The target was inorganic diphosphatase from Eubacteriales.

Target sequence: MSNERVIDACRLYCEENNLLHEYSVFLEQEEALQTGKQYLGKVINVTVDRPLGSHHPKHSDIVYPVNYGYCDEVFAADGEPQDVYILGIYEPISVFKGRVIAVIRRFDDVENKWVVCPDEYIFTKEEIAEATEFQERYFKTEILMQGDF

Starting binder sequence: QGGPKELAELREEKLDRFLEKMEEKAEELRKRLRKLKKEERKGGSEELEEEIEELENQLNALEALLSFFKNLKAFFEDEDGEGKKEFRRESR

Folding the sequences together gives this model.
């Protein structure tokens, strides 16, 4: 079997086992991860609609310890704006321009989340995990940075 | 076609078979990759290096697919509290 046919065989195996929906979700996730990879290291504009100190609209016991929002200049898998965590800003803000430093993959969700920070800042995977745990602890996740792709 | 619970059990069984087959495919690719790398040590070429890179890319893709389905299986087996599941479905 040629190398080019391994992925095609995966689709056929999914079809044989009634897993085409799950395979479709996988493909959407992989496409979204590729988009995130292209943006690593790039500066984007973020609109903050969940500022630091605000409450989650459905889980009021959850307070955002970081600024959280979206970038509507980026194609997401479902056409929605890309959700973004902002690290390194320790006051509530409404807009931010920052460098994409990580993609947080959620294995049970078609969307991932991006992480930005001020251009001169450096964060480790452990620091990113700790800062986003308040929300990401409810998902099975993987943090992908430059070099992980 | 049974109720939702019976359908979930059938899906898990098919998922297990799928995972087993995909692991077999991954091992086949790993064996092939090891053989190519041995040939490269004997005398590499640009064509051999390109084949190795392509095979590594395909193996990485297959491992990503395996990881996705293994986590999907674990998710269906792990029944957390209602708050966790609702948060996941509606979290932005």
């Amino acid at each position: 079997m040629s190398n080019e046919r391994v992925i095609d065989a995966c689709r056929l195996y999914c079809e044989e086992n009634n897993l085409l929906h799950e395979y479709s979700v996988f493909l959407e996730q992989e496409e979204a991860l590729q988009t995130g990879k292209q943006y690593l290291g790039k500066v984007i504009n973020v609109t903050v609609d969940r500022p630091l100190g605000s409450h989650h609209p459905k889980h009021s016991d959850i307070v955002y310890p970081v600024n959280y929002g979206y970038c509507d200049e980026v194609f997401a898998a479902d056409g929605e704006p890309q959700d973004v965590y902002i690290l390194g800003i320790y006051e509530p803000i409404s807009v931010f321009k920052g460098r994409v430093i990580a993609v947080i993959r959620r294995f049970d969700d078609v969307e991932n989340k991006w992480v930005v920070c001020p251009d001169e800042y450096i964060f480790t995977k452990e620091e990113i995990a700790e800062a986003t745990e308040f929300q990401e602890r409810y998902f099975k996740t993987e943090i992908l940075m430059q070099g992980d792709f | 076609q049974g109720g939702p619970k019976e359908l979930a059990e059938l899906r898990e069984e098919k998922l297990d078979r799928f995972l087993e087959k995909m692991e077999e495919k991954a091992e086949e690719l790993r064996k092939r990759l090891r053989k190519l790398k041995k040939e490269e040590r004997k005398g590499g070429s640009e064509e051999l290096e390109e084949e190795i890179e392509e095979l590594e890319n395909q193996l990485n893709a297959l491992e990503a697919l395996l990881s996705f389905f293994k986590n999907l299986k674990a998710f269906f087996e792990d029944e957390d509290g209602e708050g966790k599941k609702e948060f996941r479905r509606e979290s932005r």

All structures and outcomes here were computed rather than measured, and real binding may differ.

## Candidate 1

The predicted binding call for the binder mutations p.Arg32Gln/p.Phe69His was a loss. In helix 2, Phe69 had rested against target Cys14, Leu19 and Glu22, whereas Arg32 in helix 1 only grazed the target. Polar histidine may have suited that partly oily patch poorly, but the candidate could not be placed reliably.

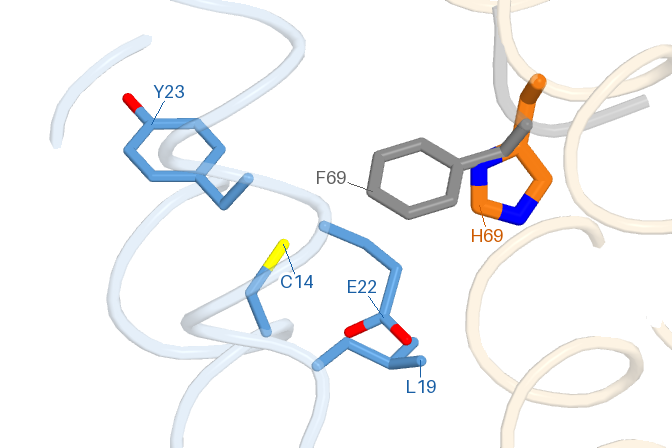
Close-up of p.Phe69His laid onto the earlier pose near target Cys14, Leu19 and Glu22, with the old side chain gray, the new orange and target residues blue. The close-ups each come from a single predicted structure, whose polar contacts are dashed; the text follows the consensus of the predictions, so the two can differ.

## Candidate 2

Per the model, binding after p.Arg32Thr/p.Ala64Tyr moved downward from the working design, still the starting sequence. Ala64 in helix 2 had lain just within reach of target Phe26, Glu30 and Arg105. Tyrosine might have crowded them, though no dependable pose emerged to show it.

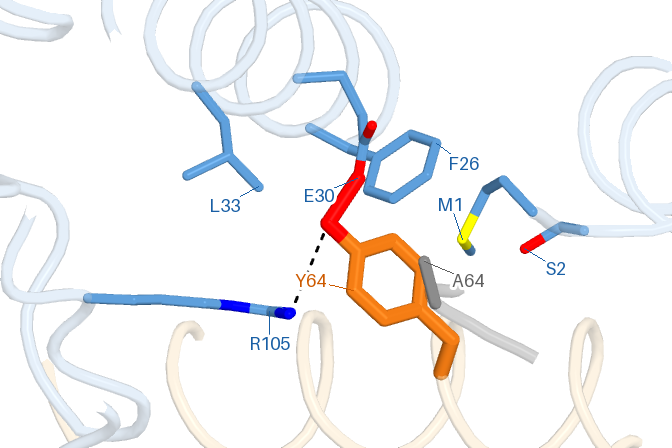
Close-up of p.Ala64Tyr with target Phe26, Glu30 and Arg105.

## Candidate 3

With p.Lys25Tyr/p.Leu65Ser introduced, binding was expected to weaken. Lys25 in helix 1 had no lasting partner, but Leu65 in helix 2 had nestled against target Cys10, Tyr23 and Phe26. Small, polar serine probably left this hydrophobic site underfilled, although the new placement was uncertain.

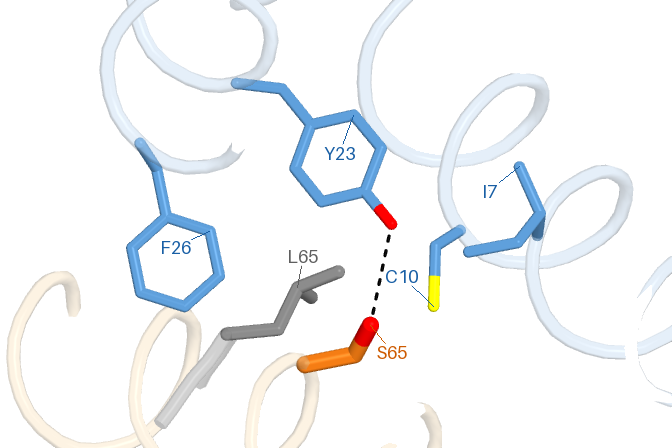
Close-up of p.Leu65Ser with target Cys10, Tyr23 and Phe26.

## Candidate 4

For p.Phe87Tyr/p.Glu90Asn, both in helix 3, the predicted call was no change. Phe87 had lain among target His56, His59, Ile62, Gln135, Tyr138 and Phe139; tyrosine kept only Tyr138. Asn90 still touched target Lys58 but lacked glutamate's salt bridge. The thinner contacts did not explain the level result.

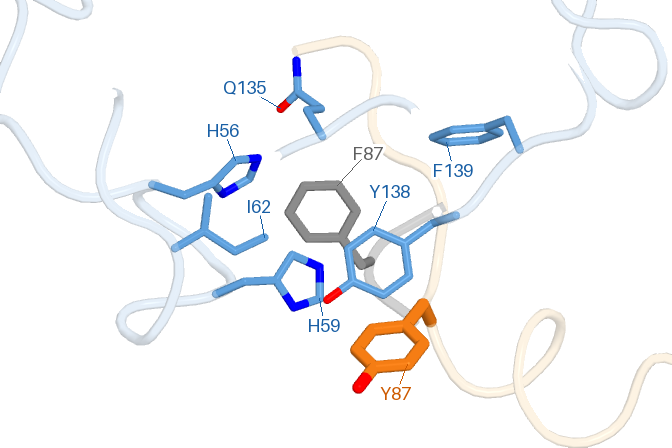
Close-up of p.Phe87Tyr with target His59, Ile62, Tyr138 and Phe139.

## Candidate 5

Modelled binding after p.Phe69Leu/p.Glu86Tyr fell, and the pose became unreliable. Glu86 in helix 3 had merely brushed target His59. Leucine kept position 69 hydrophobic, so the ring's size or shape may have mattered, but the added tyrosine could also have been responsible.

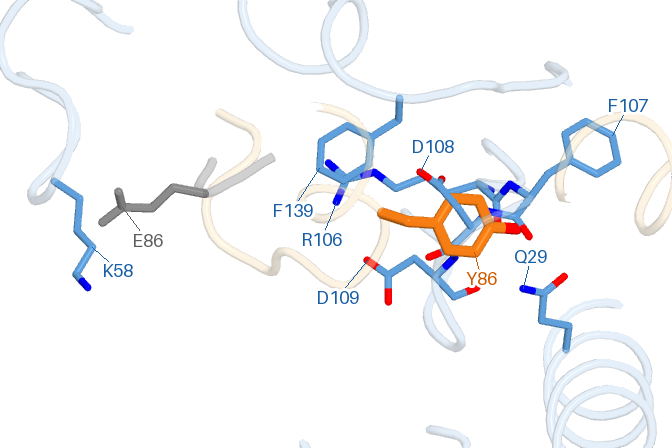
Close-up of p.Glu86Tyr laid onto the earlier pose, with target Lys58, Asp108 and Phe139.

## Candidate 6

Introducing p.Ala64Lys was predicted to improve binding. Where alanine had hardly reached, lysine leaned on target Phe26 and formed a salt bridge with target Glu30. Its flexible hydrocarbon stem and charged tip apparently matched an aromatic ring beside an acid. This became the working design.

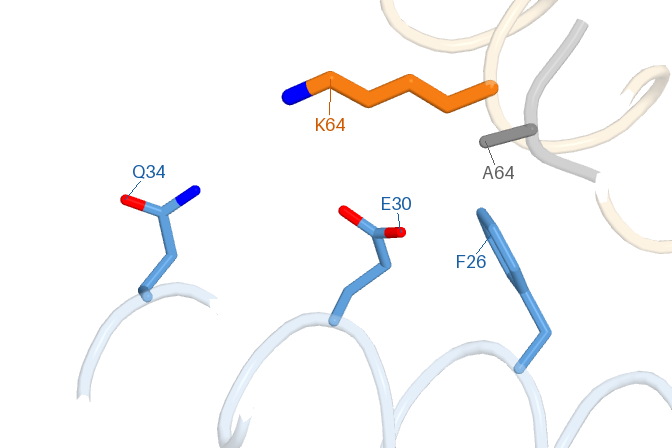
Close-up of p.Ala64Lys with target Phe26 and Glu30.

## Candidate 7

The computed call for p.Ala61Trp/p.Phe68Gln, both in helix 2, was a loss. Ala61 had only skimmed target Phe26, while Phe68 had covered target Glu22, Val25, Phe26, Gln29 and Phe107. Without a trustworthy pose, the effects of adding one ring system and removing another could not be separated.

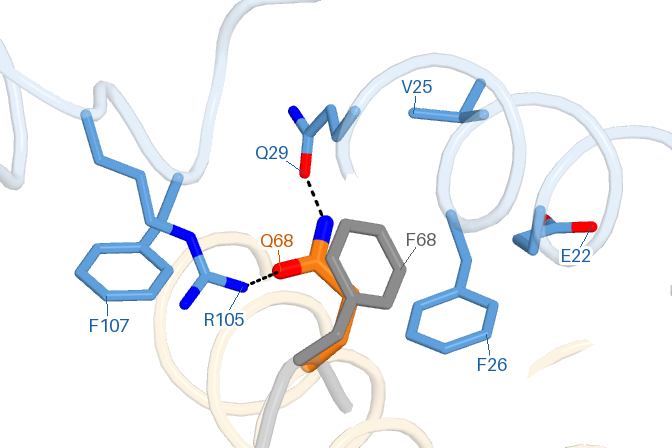
Close-up of p.Phe68Gln with target Val25, Phe26, Gln29 and Phe107.

## Candidate 8

Per the model, binding after p.Lys25Gln/p.Phe87Tyr moved neither up nor down. Gln25 came faintly into contact with target Tyr13. Tyr87 kept target His59, Ile62 and Tyr138 but left Gln135 and Phe139, and binder Arg92 lost its backbone hydrogen bond to target Tyr68. Either ring again seemed acceptable at 87.

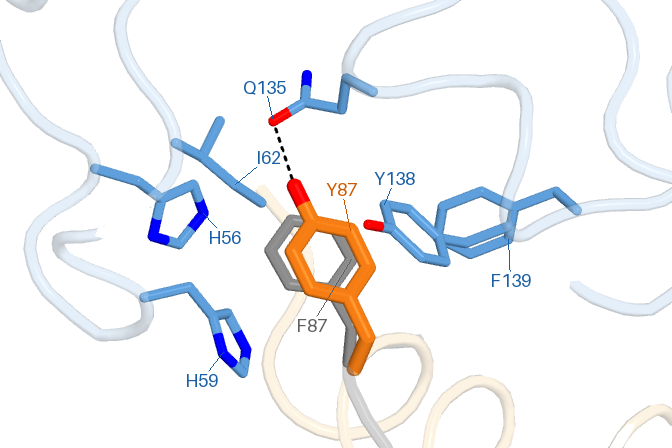
Close-up of p.Phe87Tyr with target His59, Ile62 and Tyr138.

## Candidate 9

With p.Glu90Asp, binding was expected to stay about the same. The shorter acid exchanged a hydrogen bond to target His59 for contact with target Lys58, while binder Arg92 gained a hydrogen bond to the backbone of target Gly69. These changes may have offset each other.

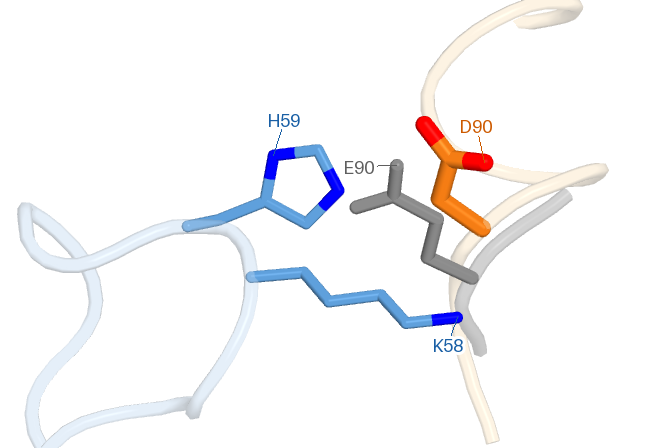
Close-up of p.Glu90Asp with target Lys58 and His59.

## Candidate 10

The predicted call for p.Ala61Trp/p.Ser67Tyr was a gain. Both helix 2 positions had held small residues that scarcely met the target. Trp61 now spread over target Ile7, Phe26 and Leu27, and Tyr67 lay against target Phe107 while hydrogen bonding to Glu142. Both plausibly buried spare hydrophobic surface, and the pair entered the working design. Trp61 was therefore unlikely to explain candidate 7 by itself.

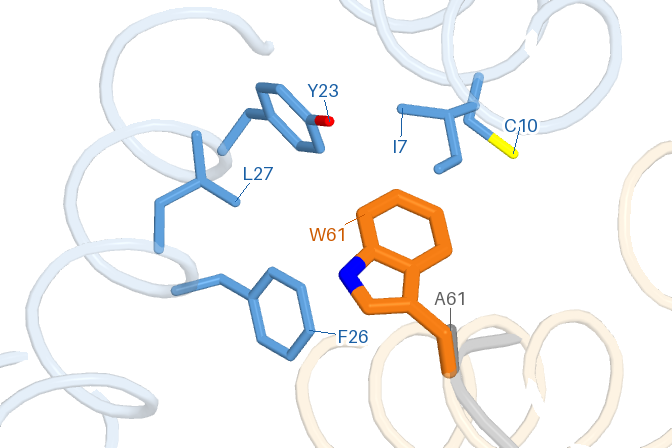
Close-up of p.Ala61Trp with target Ile7, Phe26 and Leu27.

## Candidate 11

Modelled binding after p.Arg92Met held level. The binder's terminal arginine had formed salt bridges with target Asp49 and Asp83, while sitting near the like-charged Arg50. Methionine gave these up and made a backbone hydrogen bond to target Arg106; binder Phe87 also left target Phe139. Relieved repulsion may have compensated, or the mobile tail may have contributed little.

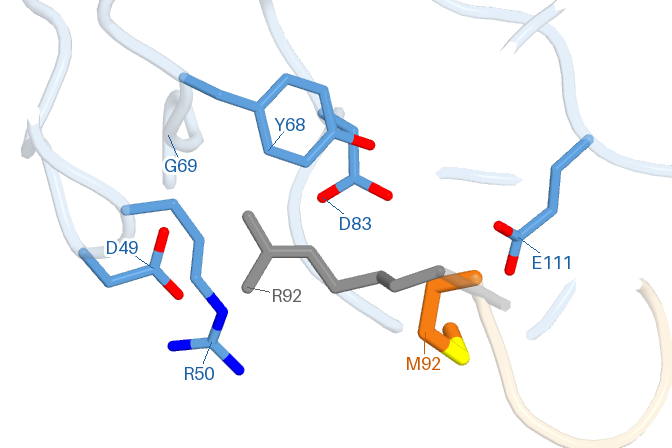
Close-up of p.Arg92Met with target Asp49, Arg50 and Asp83.

## Candidate 12

Once p.Phe68Met/p.Phe69His was introduced, binding was predicted to weaken greatly. These neighboring binder rings had together spanned target Cys14, Leu19, Val25, Phe26 and Phe107. Replacing both probably removed too much hydrophobic support, though the candidate's position was too uncertain to confirm this.

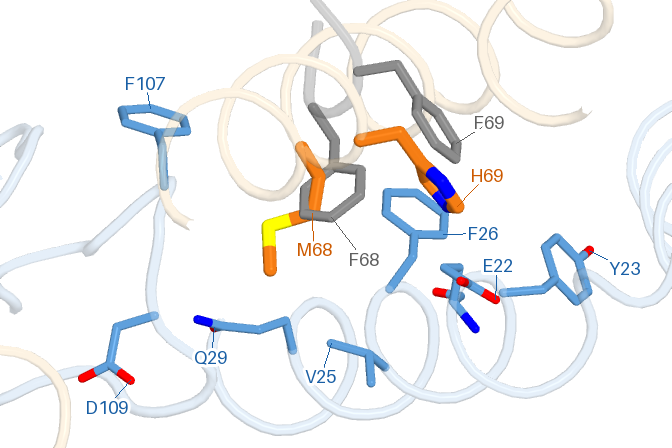
Close-up of p.Phe68Met/p.Phe69His with target Glu22, Val25, Phe26 and Phe107.

## Candidate 13

The computed call for p.Phe68Leu/p.Ser91Ala was a large loss, again without a credible pose. Ser91, in the binder's tail, had only lightly touched target Gln135 and Phe139. Branched leucine may have fitted poorly between target Phe26 and Phe107, but its effect was not isolated.

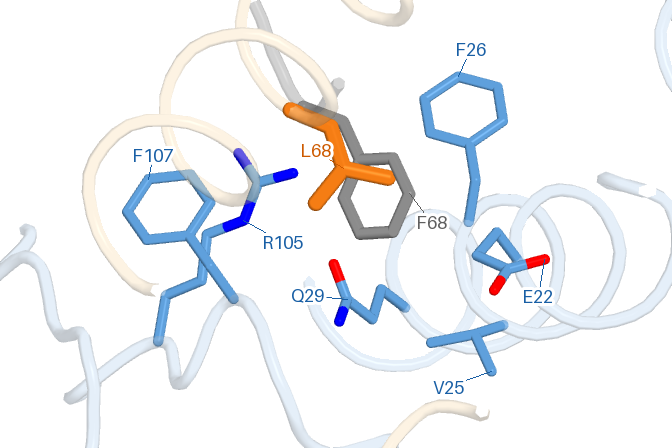
Close-up of p.Phe68Leu with target Val25, Phe26 and Phe107.

## Candidate 14

Per the model, binding after p.Glu54Leu did not shift appreciably. Glutamate in helix 2 had grazed target Asn3, and leucine settled against target Met1 and Ser2. An exposed chain end probably offered little to bury.

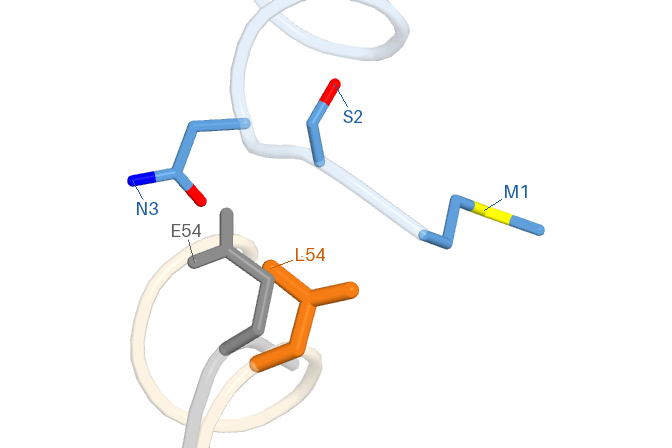
Close-up of p.Glu54Leu with target Met1, Ser2 and Asn3.

## Candidate 15

With p.Lys21Phe/p.Gln58Val, binding was expected to improve. In helix 1, Phe21 extended lysine's contact with target Tyr13 to Ala9 and Cys10. In helix 2, Val58 kept target Val6 and added Asn3 and Ile7. Nonpolar side chains seemingly suited this oily face of the target's first helix, even though binder Phe69 drew away from target Cys14 and Leu19. Both mutations joined the working design.

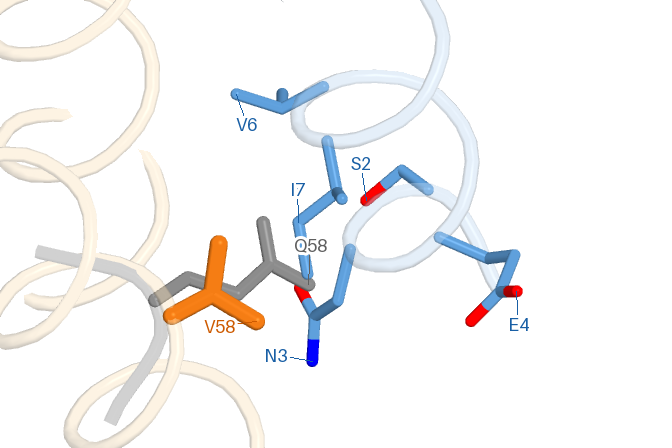
Close-up of p.Gln58Val with target Asn3, Val6 and Ile7.

## Candidate 16

The predicted call for p.Lys25Gln/p.Asn71Gln was a loss. Gln25 pressed closer to target Val6, while the longer amide at 71 in helix 2 kept target Phe107 but lost Lys140. Helix 1 contacts also shifted, with binder Phe18 leaving target Cys14 and Leu19. Either disturbance could have been costly.

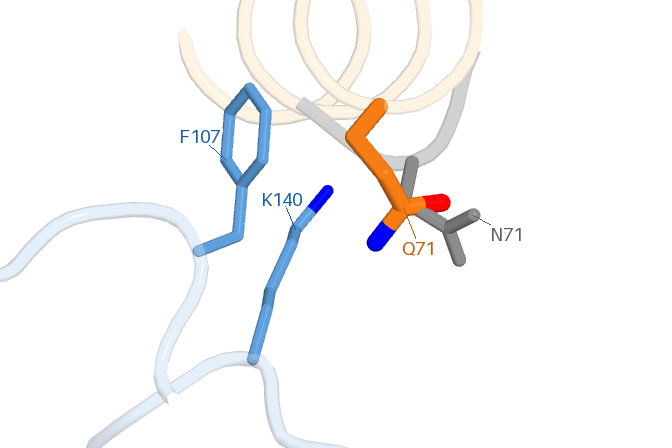
Close-up of p.Asn71Gln with target Phe107 and Lys140.

## Candidate 17

Modelled binding after p.Phe68Gln alone stayed roughly where it was. Glutamine retained target Phe26 and traded the ring's other contacts for hydrogen bonds to target Arg105 and the Phe107 backbone. These bonds, or the support added since candidate 7, may have made the ring dispensable. The working design kept Phe68.

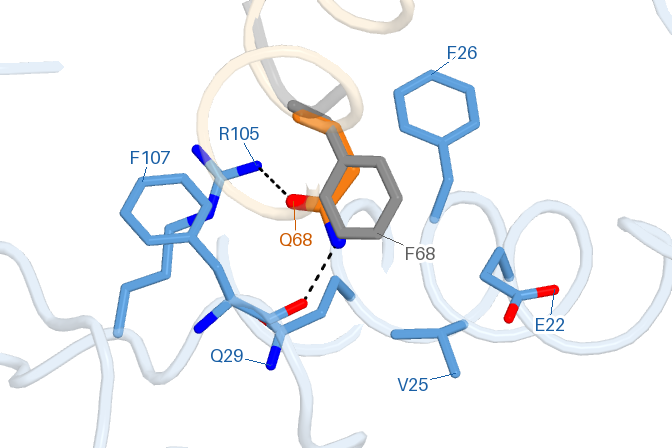
Close-up of p.Phe68Gln with target Phe26, Arg105 and Phe107.

## Candidate 18

Introducing p.Leu65Ile/p.Phe68Gln was predicted to weaken binding sharply. Gln68 made the same contacts as in candidate 17, which pointed to isoleucine as the cause, at least alongside Gln68. Ile65 kept target Phe26 but lost Cys10 and Tyr23, perhaps because branching next to the backbone denied it leucine's reach.

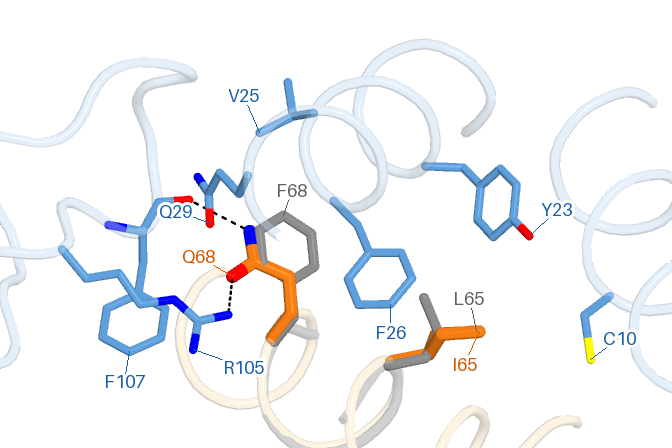
Close-up of p.Leu65Ile/p.Phe68Gln with target Cys10, Tyr23, Phe26 and Arg105.

## The final design

Candidate 15 was the best overall, with a confidently modelled interface and far better predicted binding than the start. It carried p.Lys21Phe/p.Gln58Val/p.Ala61Trp/p.Ala64Lys/p.Ser67Tyr.

Final binder sequence: QGGPKELAELREEKLDRFLEFMEEKAEELRKRLRKLKKEERKGGSEELEEEIEELENVLNWLEKLLYFFKNLKAFFEDEDGEGKKEFRRESR

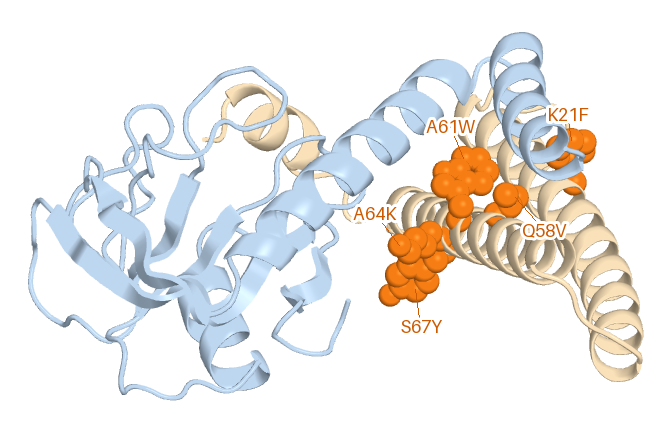
The final complex, with the target pale blue, the binder pale orange and side chains differing from the start as orange spheres.

## What the predictions favored

The predictions favored broad hydrophobic coverage of the target helices bearing Val6, Ile7, Cys10, Tyr13, Tyr23 and Phe26. The binder supplied it through aromatic rings at 18, 21 and 61, valine at 58 and leucine at 65. Around this core, binder Lys64 paired with target Glu30, and binder Tyr67 offered a ring to target Phe107 and a hydroxyl to Glu142. Only Lys64 earned its predicted gain alone.

Binder helix 3 held an aromatic residue at 87 against target Tyr138, and Arg88 bridged to target Asp108. Peripheral binder positions 54, 90 and 92 tolerated the replacements tried without predicted benefit.

The predictions argued against serine or isoleucine at binder position 65 and, less directly, against replacing Phe69 or lengthening Asn71, which were only changed in pairs. Phenylalanine was the safer choice at 68: glutamine was tolerated alone in the final background, but every paired replacement lowered predicted binding.